The binder covered a patch of the Asgard group Roadblock/LAMTOR2 domain-containing protein where loops bearing charged and aromatic side chains met a hydrophobic helix face and the C-terminal tail. That binder was a nanobody (VHH), and residue numbers run sequentially along each chain, without an antibody numbering scheme. All structures and outcomes were computed rather than measured, so read every effect on binding as a prediction.

Target sequence: MVMRIKRTVDIAMSNYPGIIGACVFDYEGRVVYSTENMQLTSEDVLAIIRAWTHSQQSFEVKQIAFLTALAEKNGFVAINPEGAVSLIVGTGKGVWFVTCFAPMDKDKAGILRECIQAAKNLEASVSVFDV

Starting nanobody: QVQLVESGGGLVQAGGSLRLSCAASGYTSSISVIGWFRQAPGKEREGVAAMRILIGRLLYADSVKGRFTISRDKGKNTVYLQMDSLKPEDTATYYCAAKEKGPRFSKYKHWGQGTQVTVSS

Computed backbone of the complex, before any changes:
């Protein structure tokens, strides 16, 4: 599983060289894979989840301030006010959350679609009701 | 230890509605997923609806989408299953079940004793 996750992230970053860091967290808020420069803490992941699920306009990740630009069922986009980075999160079934840091002048919509598709590919074999 | 107690089952005519309740007690902060399963006589137990607590995401079996709604009160100790447009096929014993936080794909460890739902034609 971890090798599939790593490969999926590597493919996404290959498709969008502007992605400067990526990680994957699960629905319990645990980081299961991260690139070297993405090292999110549990507090960082919870801040993202709260911003997404409670429609918060502002939050911090890695002590960087973000404003929420998009919060939809499968996609979340936040921007740093100084314009240095975007935070982009995608999911399909809500099992895996593919998370990217990217500069604001990059194709945010394309990166979001890539994150969502990457999550869907990882989730393709996941049963909805495991017993 | 987590304890789950279901209520709200009964007899209802086809097309009717019922609301099931699942009262959770004990170490409820340890719950990562809570949901509803059902089992009819001679059939395997099947998932009906579930809630992933942290992310707030709701999950439904295809057979109940648009008819059943899982929800939780603000106190977060009671989970409901609103069942609308009931069909005879929905007749089953309904169980509340929960997964604790832990290894990915952990099993539903906690189960209620069940409540009977009977839908007459």
């Amino acid at each position: 599983m971890v090798m599939r996750i790593k490969r999926t992230v590597d493919i996404a970053m290959s498709n969008y060289p502007g992605i400067i860091g990526a990680c994957v967290f699960d629905y319990e808020g645990r980081v299961v894979y991260s690139t070297e420069n993405m090292q999110l803490t549990s507090e960082d992941v919870l801040a993202i989840i709260r911003a997404w699920t409670h429609s918060q306009q502002s939050f911090e990740v890695k002590q960087i301030a973000f404003l929420t630009a998009l919060a939809e069922k499968n996609g979340f986009v936040a921007i740093n006010p100084e314009g240095a980075v975007s935070l982009i999160v995608g999911t399909g079934k809500g099992v895996w959350f593919v998370t990217c840091f990217a500069p604001m002048d990059k194709d945010k919509a394309g990166i979001l679609r890539e994150c969502i598709q990457a999550a869907k590919n990882l989730e393709a074999s996941v049963s909805v009701f495991d017993v | 230890q987590v304890q789950l107690v279901e209520s709200g089952g009964g007899l209802v005519q086809a097309g009717g509605s019922l609301r099931l309740s699942c009262a959770a007690s004990g170490y409820t902060s340890s719950i990562s997923v809570i949901g509803w399963f059902r089992q009819a006589p001679g059939k395997e137990r099947e998932g009906v609806a579930a809630m992933r607590i942290l992310i707030g995401r709701l999950l439904y079996a295809d057979s109940v989408k648009g008819r059943f709604t899982i929800s939780r009160d603000k106190g977060k100790n009671t989970v409901y299953l609103q069942m609308d447009s009931l069909k005879p096929e929905d007749t089953a014993t309904y169980y509340c079940a929960a997964k604790e936080k832990g290894p990915r794909f952990s099993k539903y460890k906690h189960w209620g004793q069940g409540t009977q739902v009977t839908v007459s034609s």

In the starting model, CDR1 lay against target Tyr27 and Glu28, while CDR2 reached from the helix to the loops carrying target Lys73 and Lys93. CDR3 met target Glu28 and Arg30 and, with parts of CDR2 and the framework, covered the tail. Each design was made from the running best and compared with it.

## Design 1: Gly102Asn + Tyr108Asp

In CDR3, the backbone of Gly102 had hydrogen-bonded to target Glu28 and Arg30, and Tyr108 had rested on target Val131. With asparagine and aspartate there, the design ranked far worse. It could not be placed reliably, though crowding the loop or exchanging an aromatic ring for a charge beside the hydrophobic tail could explain the drop.

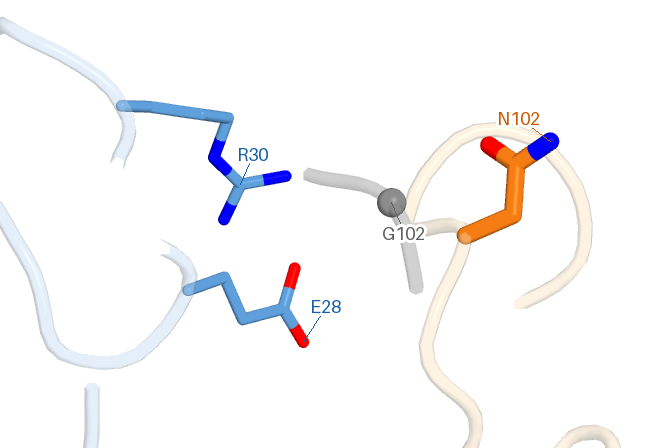
Gly102Asn beside target Glu28 and Arg30, with the old residue in gray, the new one in orange and the target's residues in blue. Here and below, any dashes link polar atoms that lie close in one sampled model; the text goes by what most predictions agree on, which may be fewer bonds.

## Design 2: Arg52Ser + Lys107Asn

Arg52 of CDR2 had lain against target Tyr27 and hydrogen-bonded to the backbone of target Lys93 and Gly94, while Lys107 of CDR3 only grazed target Val131. The modelled interaction got weaker, and the binding geometry was uncertain. Serine was probably too short to fill the space beside the tyrosine ring.

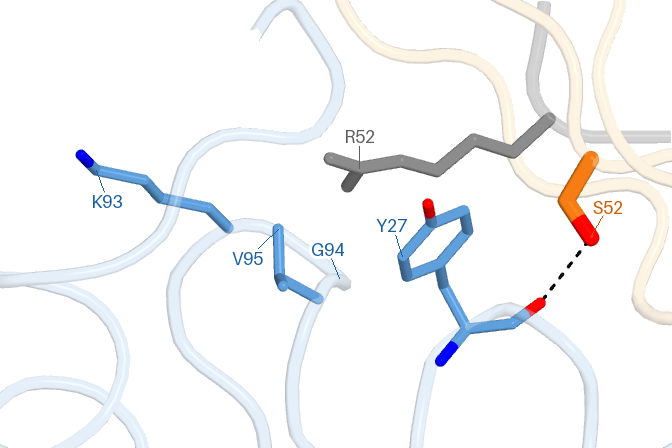
Arg52Ser among target Tyr27, Lys93, Gly94 and Val95.

## Design 3: Ile55Gln + Arg57Gln

Two CDR2 residues became glutamine. Ile55 had touched target Tyr27, Gly94 and Phe97, and Arg57 had hydrogen-bonded to target Asn74 and the Lys73 backbone, despite that lysine's like charge. The pair was predicted to destabilize the complex greatly. No dependable pose emerged, but glutamine plausibly lacked both isoleucine's hydrophobic surface and arginine's reach.

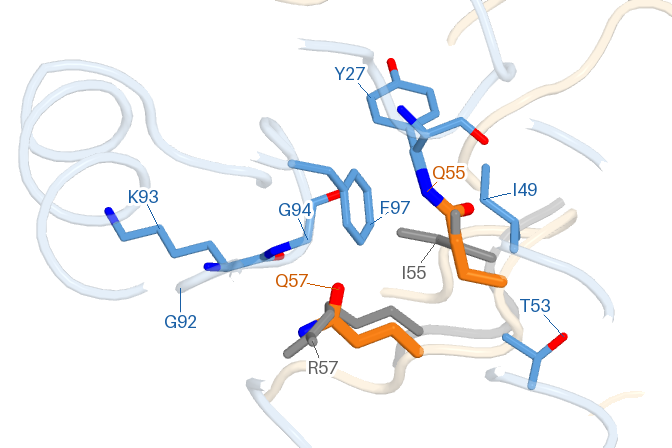
Ile55Gln + Arg57Gln near target Tyr27, Ile49, Lys93, Gly94 and Phe97.

## Design 4: Ser32Asn + Arg52Trp

Ser32 of CDR1 had formed a hydrogen bond with target Glu28, and binder Arg52 had bridged target Tyr27 and the Lys93 loop. By the model, this design was far less likely to bind. Its placement was unresolved, and either larger side chain may have been hard to fit against these loops.

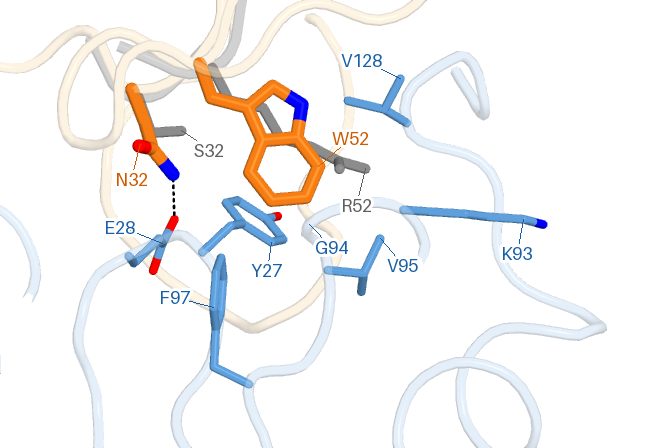
Ser32Asn + Arg52Trp with target Tyr27, Glu28, Gly94 and Val128.

## Design 5: Lys101Tyr + Arg104Tyr

Tyrosines replaced two basic CDR3 residues: Lys101, which had brushed target Glu28, and Arg104, which had leaned on target Trp96. The design ranked far worse and gave no trustworthy view of its contacts. Losing positive charge near the glutamate may have mattered, as may adding rigid rings to the loop.

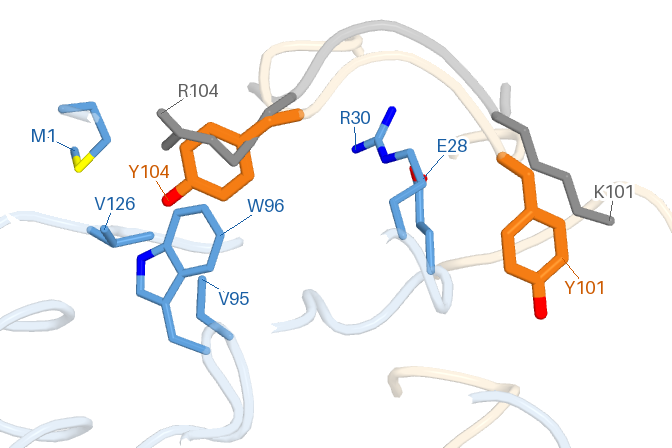
Lys101Tyr + Arg104Tyr near target Glu28, Arg30, Trp96 and Val126.

## Design 6: Arg57Gln + Leu59Tyr

In CDR2, Arg57 had engaged the target's Lys73 and Lys93 loops, while Leu59 had sat against target Val128 and Phe129. The modelled interaction became much weaker, with no settled pose. Glutamine may have fallen short of arginine's hydrogen-bond partners, although the bulkier tyrosine could also have been responsible.

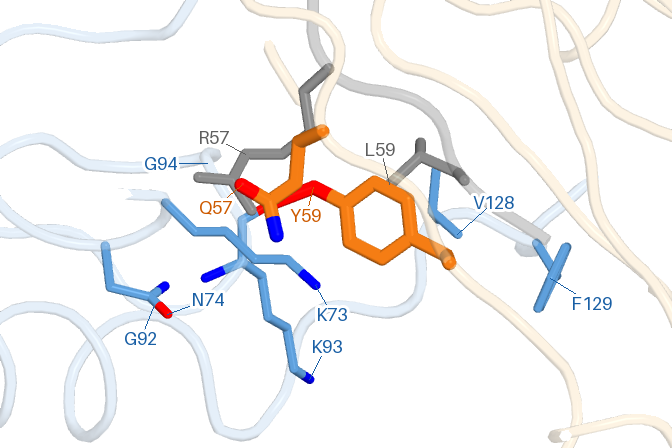
Arg57Gln + Leu59Tyr with target Lys73, Asn74, Lys93, Val128 and Phe129.

## Design 7: Leu54Asp + Pro103Arg

Leu54 of CDR2 had nestled against target Glu28, Leu46 and Ile49, and Pro103 of CDR3 had just reached target Arg30. These changes were predicted to destabilize the complex severely. The new contacts were uncertain, but both changes risked repulsion, placing aspartate near a glutamate and arginine near another arginine.

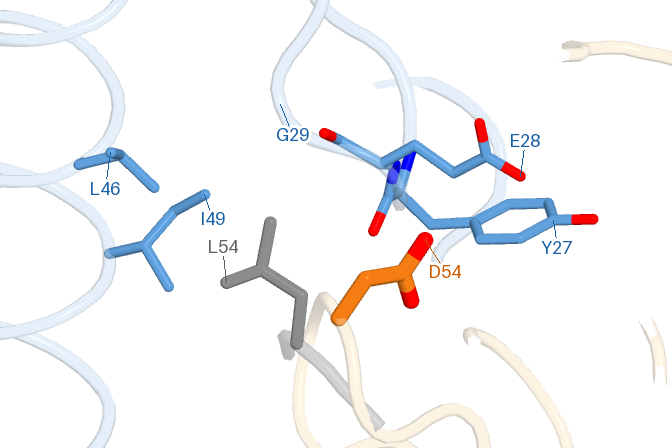
Leu54Asp laid onto the earlier design's pose, beside target Glu28, Leu46 and Ile49.

## Design 8: Leu54Asp + Lys107His

Aspartate again replaced the leucine between target Glu28 and the helix, now with histidine replacing binder Lys107, a marginal neighbour of target Val131. The design ranked far worse and could not be positioned with confidence. A similar result with a different partner change cast suspicion on putting an acid in that partly hydrophobic site.

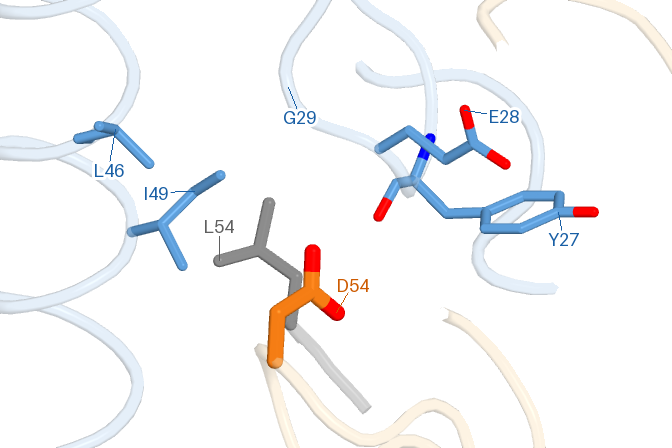
Leu54Asp superimposed on the earlier design's pose, with target Tyr27, Glu28, Leu46 and Ile49.

## Design 9: Leu54Ala + Arg104Tyr

Binder Leu54, in contact with target Glu28, Leu46 and Ile49, became alanine, and binder Arg104, against target Trp96, became tyrosine. The model made binding far less likely and offered no reliable arrangement. Alanine probably could not reach the helix, though the tyrosine's share remained unknown.

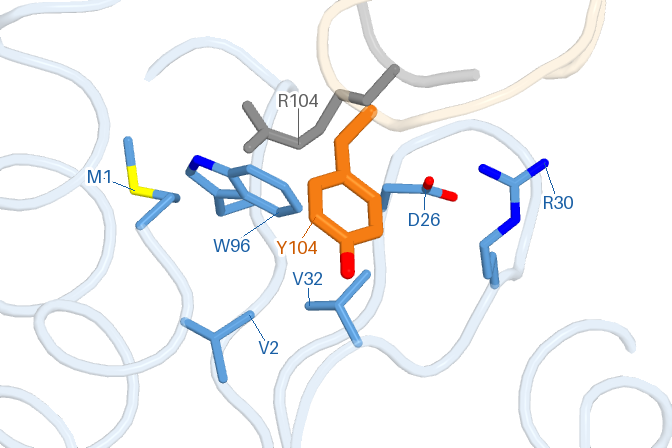
Arg104Tyr near target Asp26, Arg30 and Trp96.

## Design 10: Arg52Ile + Gly102Ser

Binder Arg52 had touched target Tyr27 and bonded to the target backbone at Lys93 and Gly94, while binder Gly102 had made backbone hydrogen bonds to target Glu28 and Arg30. The design ranked far better and replaced the starting nanobody as the running best.

The isoleucine gave up arginine's hydrogen bonds but fitted against target Tyr27, Gly94 and Val128, and the serine preserved glycine's backbone bonds. Binder Ile55 shifted from target Tyr27 and Gly94 to target Trp52, binder Val33 and Ala50 gained target Val128, and binder Leu54 lost target Leu46. A compact hydrophobic residue at 52 probably seated CDR2 better, though the two changes were not tested separately.

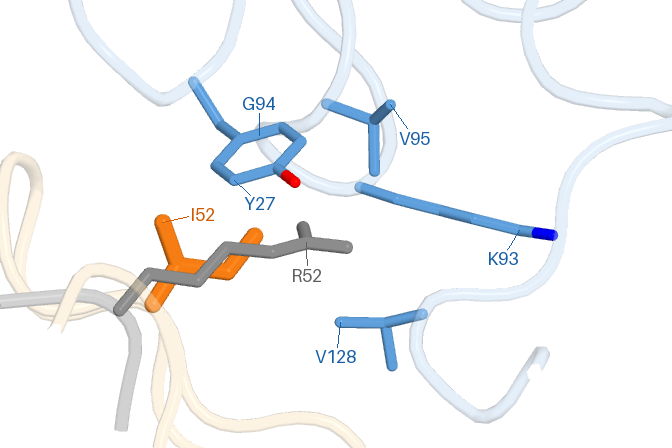
Arg52Ile among target Tyr27, Lys93, Gly94, Val95 and Val128.

## Design 11: Leu59Lys + Ser102Arg

Binder Leu59 had lain between target Lys93 and Val128, and the backbone of binder Ser102 had held target Glu28 and Arg30. The modelled interaction got much weaker. Lysine retained only the valine contact, while arginine lost the backbone bonds and merely skimmed target Arg30. Binder Ile55 also left target Trp52 and Thr53. Long cationic side chains seemed poorly suited to sites beside basic target residues.

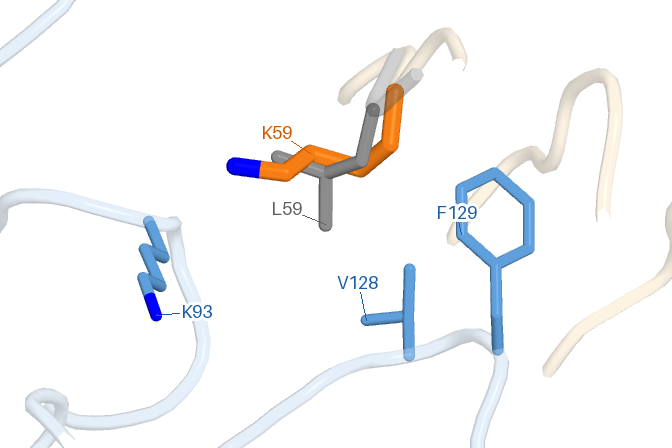
Leu59Lys beside target Lys93, Val128 and Phe129.

## Design 12: Ser32Trp + Arg57Phe

Aromatic residues replaced binder Ser32, which had touched target Tyr27 and bonded to Glu28, and binder Arg57, which had bonded to target Asn74 and the backbone of Lys73 and Gly92. A large destabilization of the complex was predicted, without a credible pose. Phenylalanine's side chain cannot donate those hydrogen bonds, and tryptophan was probably too large for serine's place.

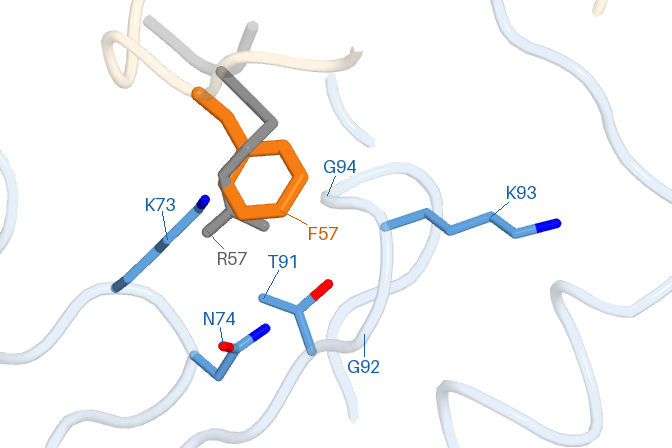
Arg57Phe near target Lys73, Asn74, Gly92 and Lys93.

## Design 13: Arg57Ala + Tyr108Ile

Binder Arg57 had linked target Lys73, Asn74 and Gly92. Binder Tyr108 had covered target Val128, Phe129 and Val131, with a hydrogen bond to the Val128 backbone. This design was far less likely to bind, by the model. Alanine only brushed target Lys93 and Gly94, and isoleucine made no lasting contact, so the nanobody apparently lost its hold on both the loops and part of the tail.

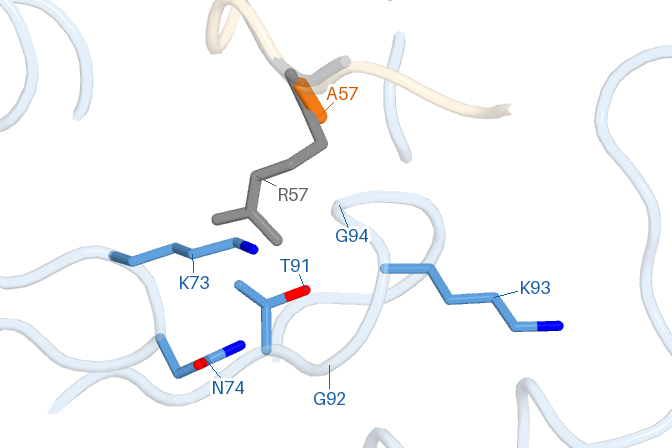
Arg57Ala with target Lys73, Asn74, Gly92, Lys93 and Gly94.

## Design 14: Val33Ile + Arg104Ser

Val33 of CDR1 had contacted target Tyr27 and Val128, while binder Arg104 by now only grazed target Arg30. The changes were predicted to stabilize the complex, and both were carried into the running best. Isoleucine kept the tyrosine contact but not the valine, and serine stayed at the fringe of target Arg30. These contacts did not explain the gain, although removing a positive charge near that arginine may have helped.

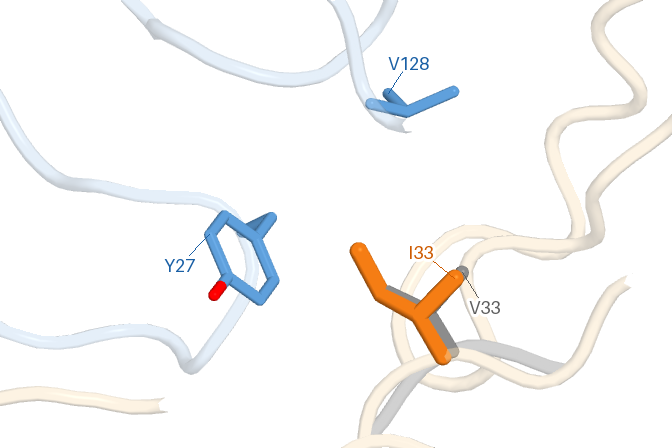
Val33Ile beside target Tyr27 and Val128.

## Design 15: Ile52Phe + Pro103Arg

Binder Ile52 had rested on target Tyr27 and Gly94, and the backbone of binder Pro103 had bonded to target Arg30. The design ranked far worse. Arginine kept that bond, and phenylalanine even added target Val95 and Val128. However, binder Ser32 and Leu54 lost target Tyr27, and binder Ile55 moved from target Trp52 to Tyr27 and Gly94. The ring may have displaced its neighbours, or the added charge may have been repelled.

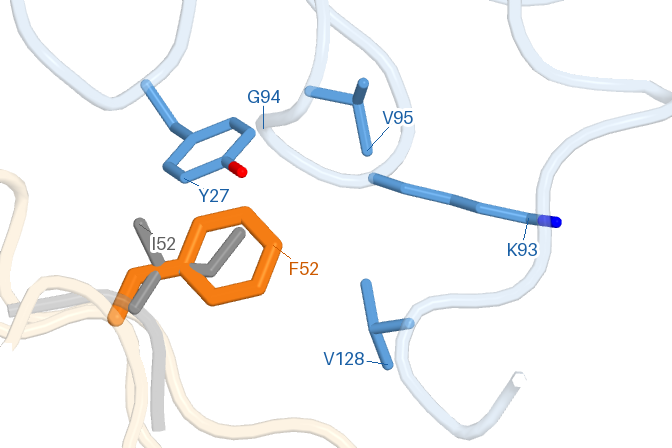
Ile52Phe among target Tyr27, Gly94, Val95 and Val128.

## Design 16: Leu54Asp + Ser106Asn

Binder Leu54 had met target Tyr27, Glu28 and Ile49, whereas Ser106 of CDR3 had scarcely reached target Tyr27. The modelled interaction weakened sharply. Aspartate found no stable partner, asparagine lightly touched target Arg30, and binder Ile55 lost target Trp52. This supported the inference that an acid at 54 sacrificed hydrophobic contact and was repelled by target Glu28.

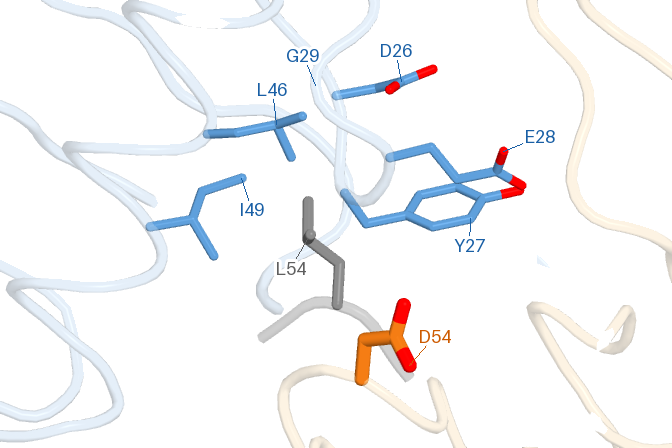
Leu54Asp near target Tyr27, Glu28, Leu46 and Ile49.

## Design 17: Ile33Phe + Ile52Val

Both binder isoleucines had pressed against target Tyr27, with Ile52 also meeting target Gly94. Enlarging one and shortening the other made binding less likely in the model. Phenylalanine kept target Tyr27 and added Val128, but valine made only glancing contacts, and binder Leu54 lost target Glu28. Extra bulk at 33 apparently did not compensate for looser packing at 52.

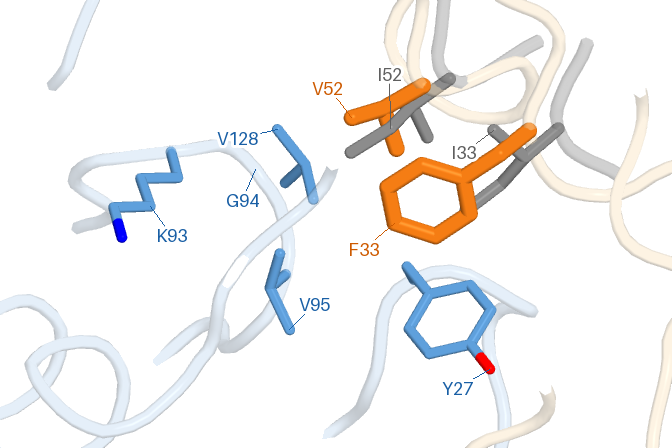
Ile33Phe + Ile52Val with target Tyr27, Lys93, Gly94 and Val128.

## Design 18: Ser32Gly + Ser106Ile

Binder Ser32 had sat against target Tyr27 and Glu28, hydrogen-bonding to the latter, and binder Ser106 had been at the edge of that tyrosine. The design ranked worse. Neither new residue held a consistent contact, binder Leu54 lost target Tyr27, and binder Lys101 lost target Glu28. The hydroxyl at 32 had probably helped to seat the nanobody on this loop.

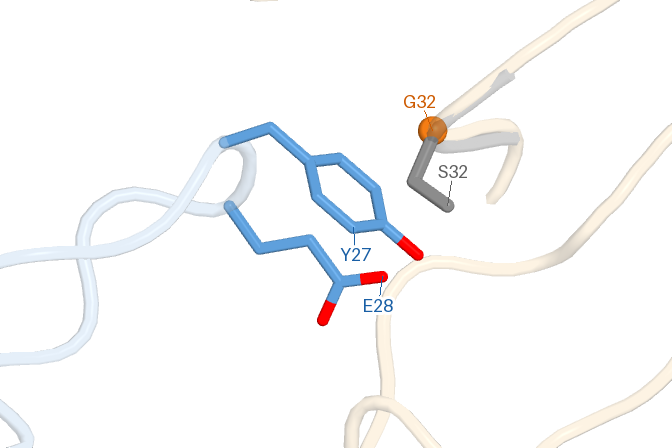
Ser32Gly beside target Tyr27 and Glu28.

## What the target wanted from a binder

Design 14 was the overall best. It carried Val33Ile + Arg52Ile + Gly102Ser + Arg104Ser, ranked far better than the start and had a confidently predicted interface.

Final nanobody: QVQLVESGGGLVQAGGSLRLSCAASGYTSSISIIGWFRQAPGKEREGVAAMIILIGRLLYADSVKGRFTISRDKGKNTVYLQMDSLKPEDTATYYCAAKEKSPSFSKYKHWGQGTQVTVSS

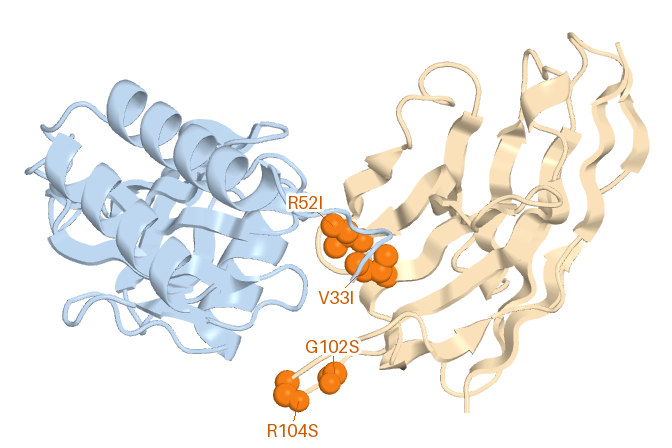
The final complex, with the target in pale blue, the binder in pale orange and the side chains that differ from the start as orange spheres.

Because changes came in pairs, preferences at single positions remained inferences. The predictions favored an aliphatic core in CDR2: isoleucine at 52 against target Tyr27 and Gly94, leucine at 54 against target Tyr27, Glu28 and Ile49, and isoleucine at 55 against target Ile49, Trp52, Thr53 and Phe97. Binder Ile33 adjoined this core, while binder Phe37, Ala50, Leu59 and Tyr108 covered the target's tail at Val128 and Phe129.

Around the core, the predictions favored well-placed hydrogen bonds. These came from a small serine at 32 to target Glu28, a long arginine at 57 to target Asn74 and the Lys73 and Gly92 backbone, and tyrosine at 108 to the target's Val128 backbone. A small residue at 102 left the CDR3 backbone able to bond to target Glu28 and Arg30.

The predictions argued against an acid or alanine at 54, glutamine at 55, anything much bulkier or shorter than isoleucine at 52, added positive charge near target Arg30 or Lys93, and the tested replacements of binder Ser32, Arg57 and Tyr108.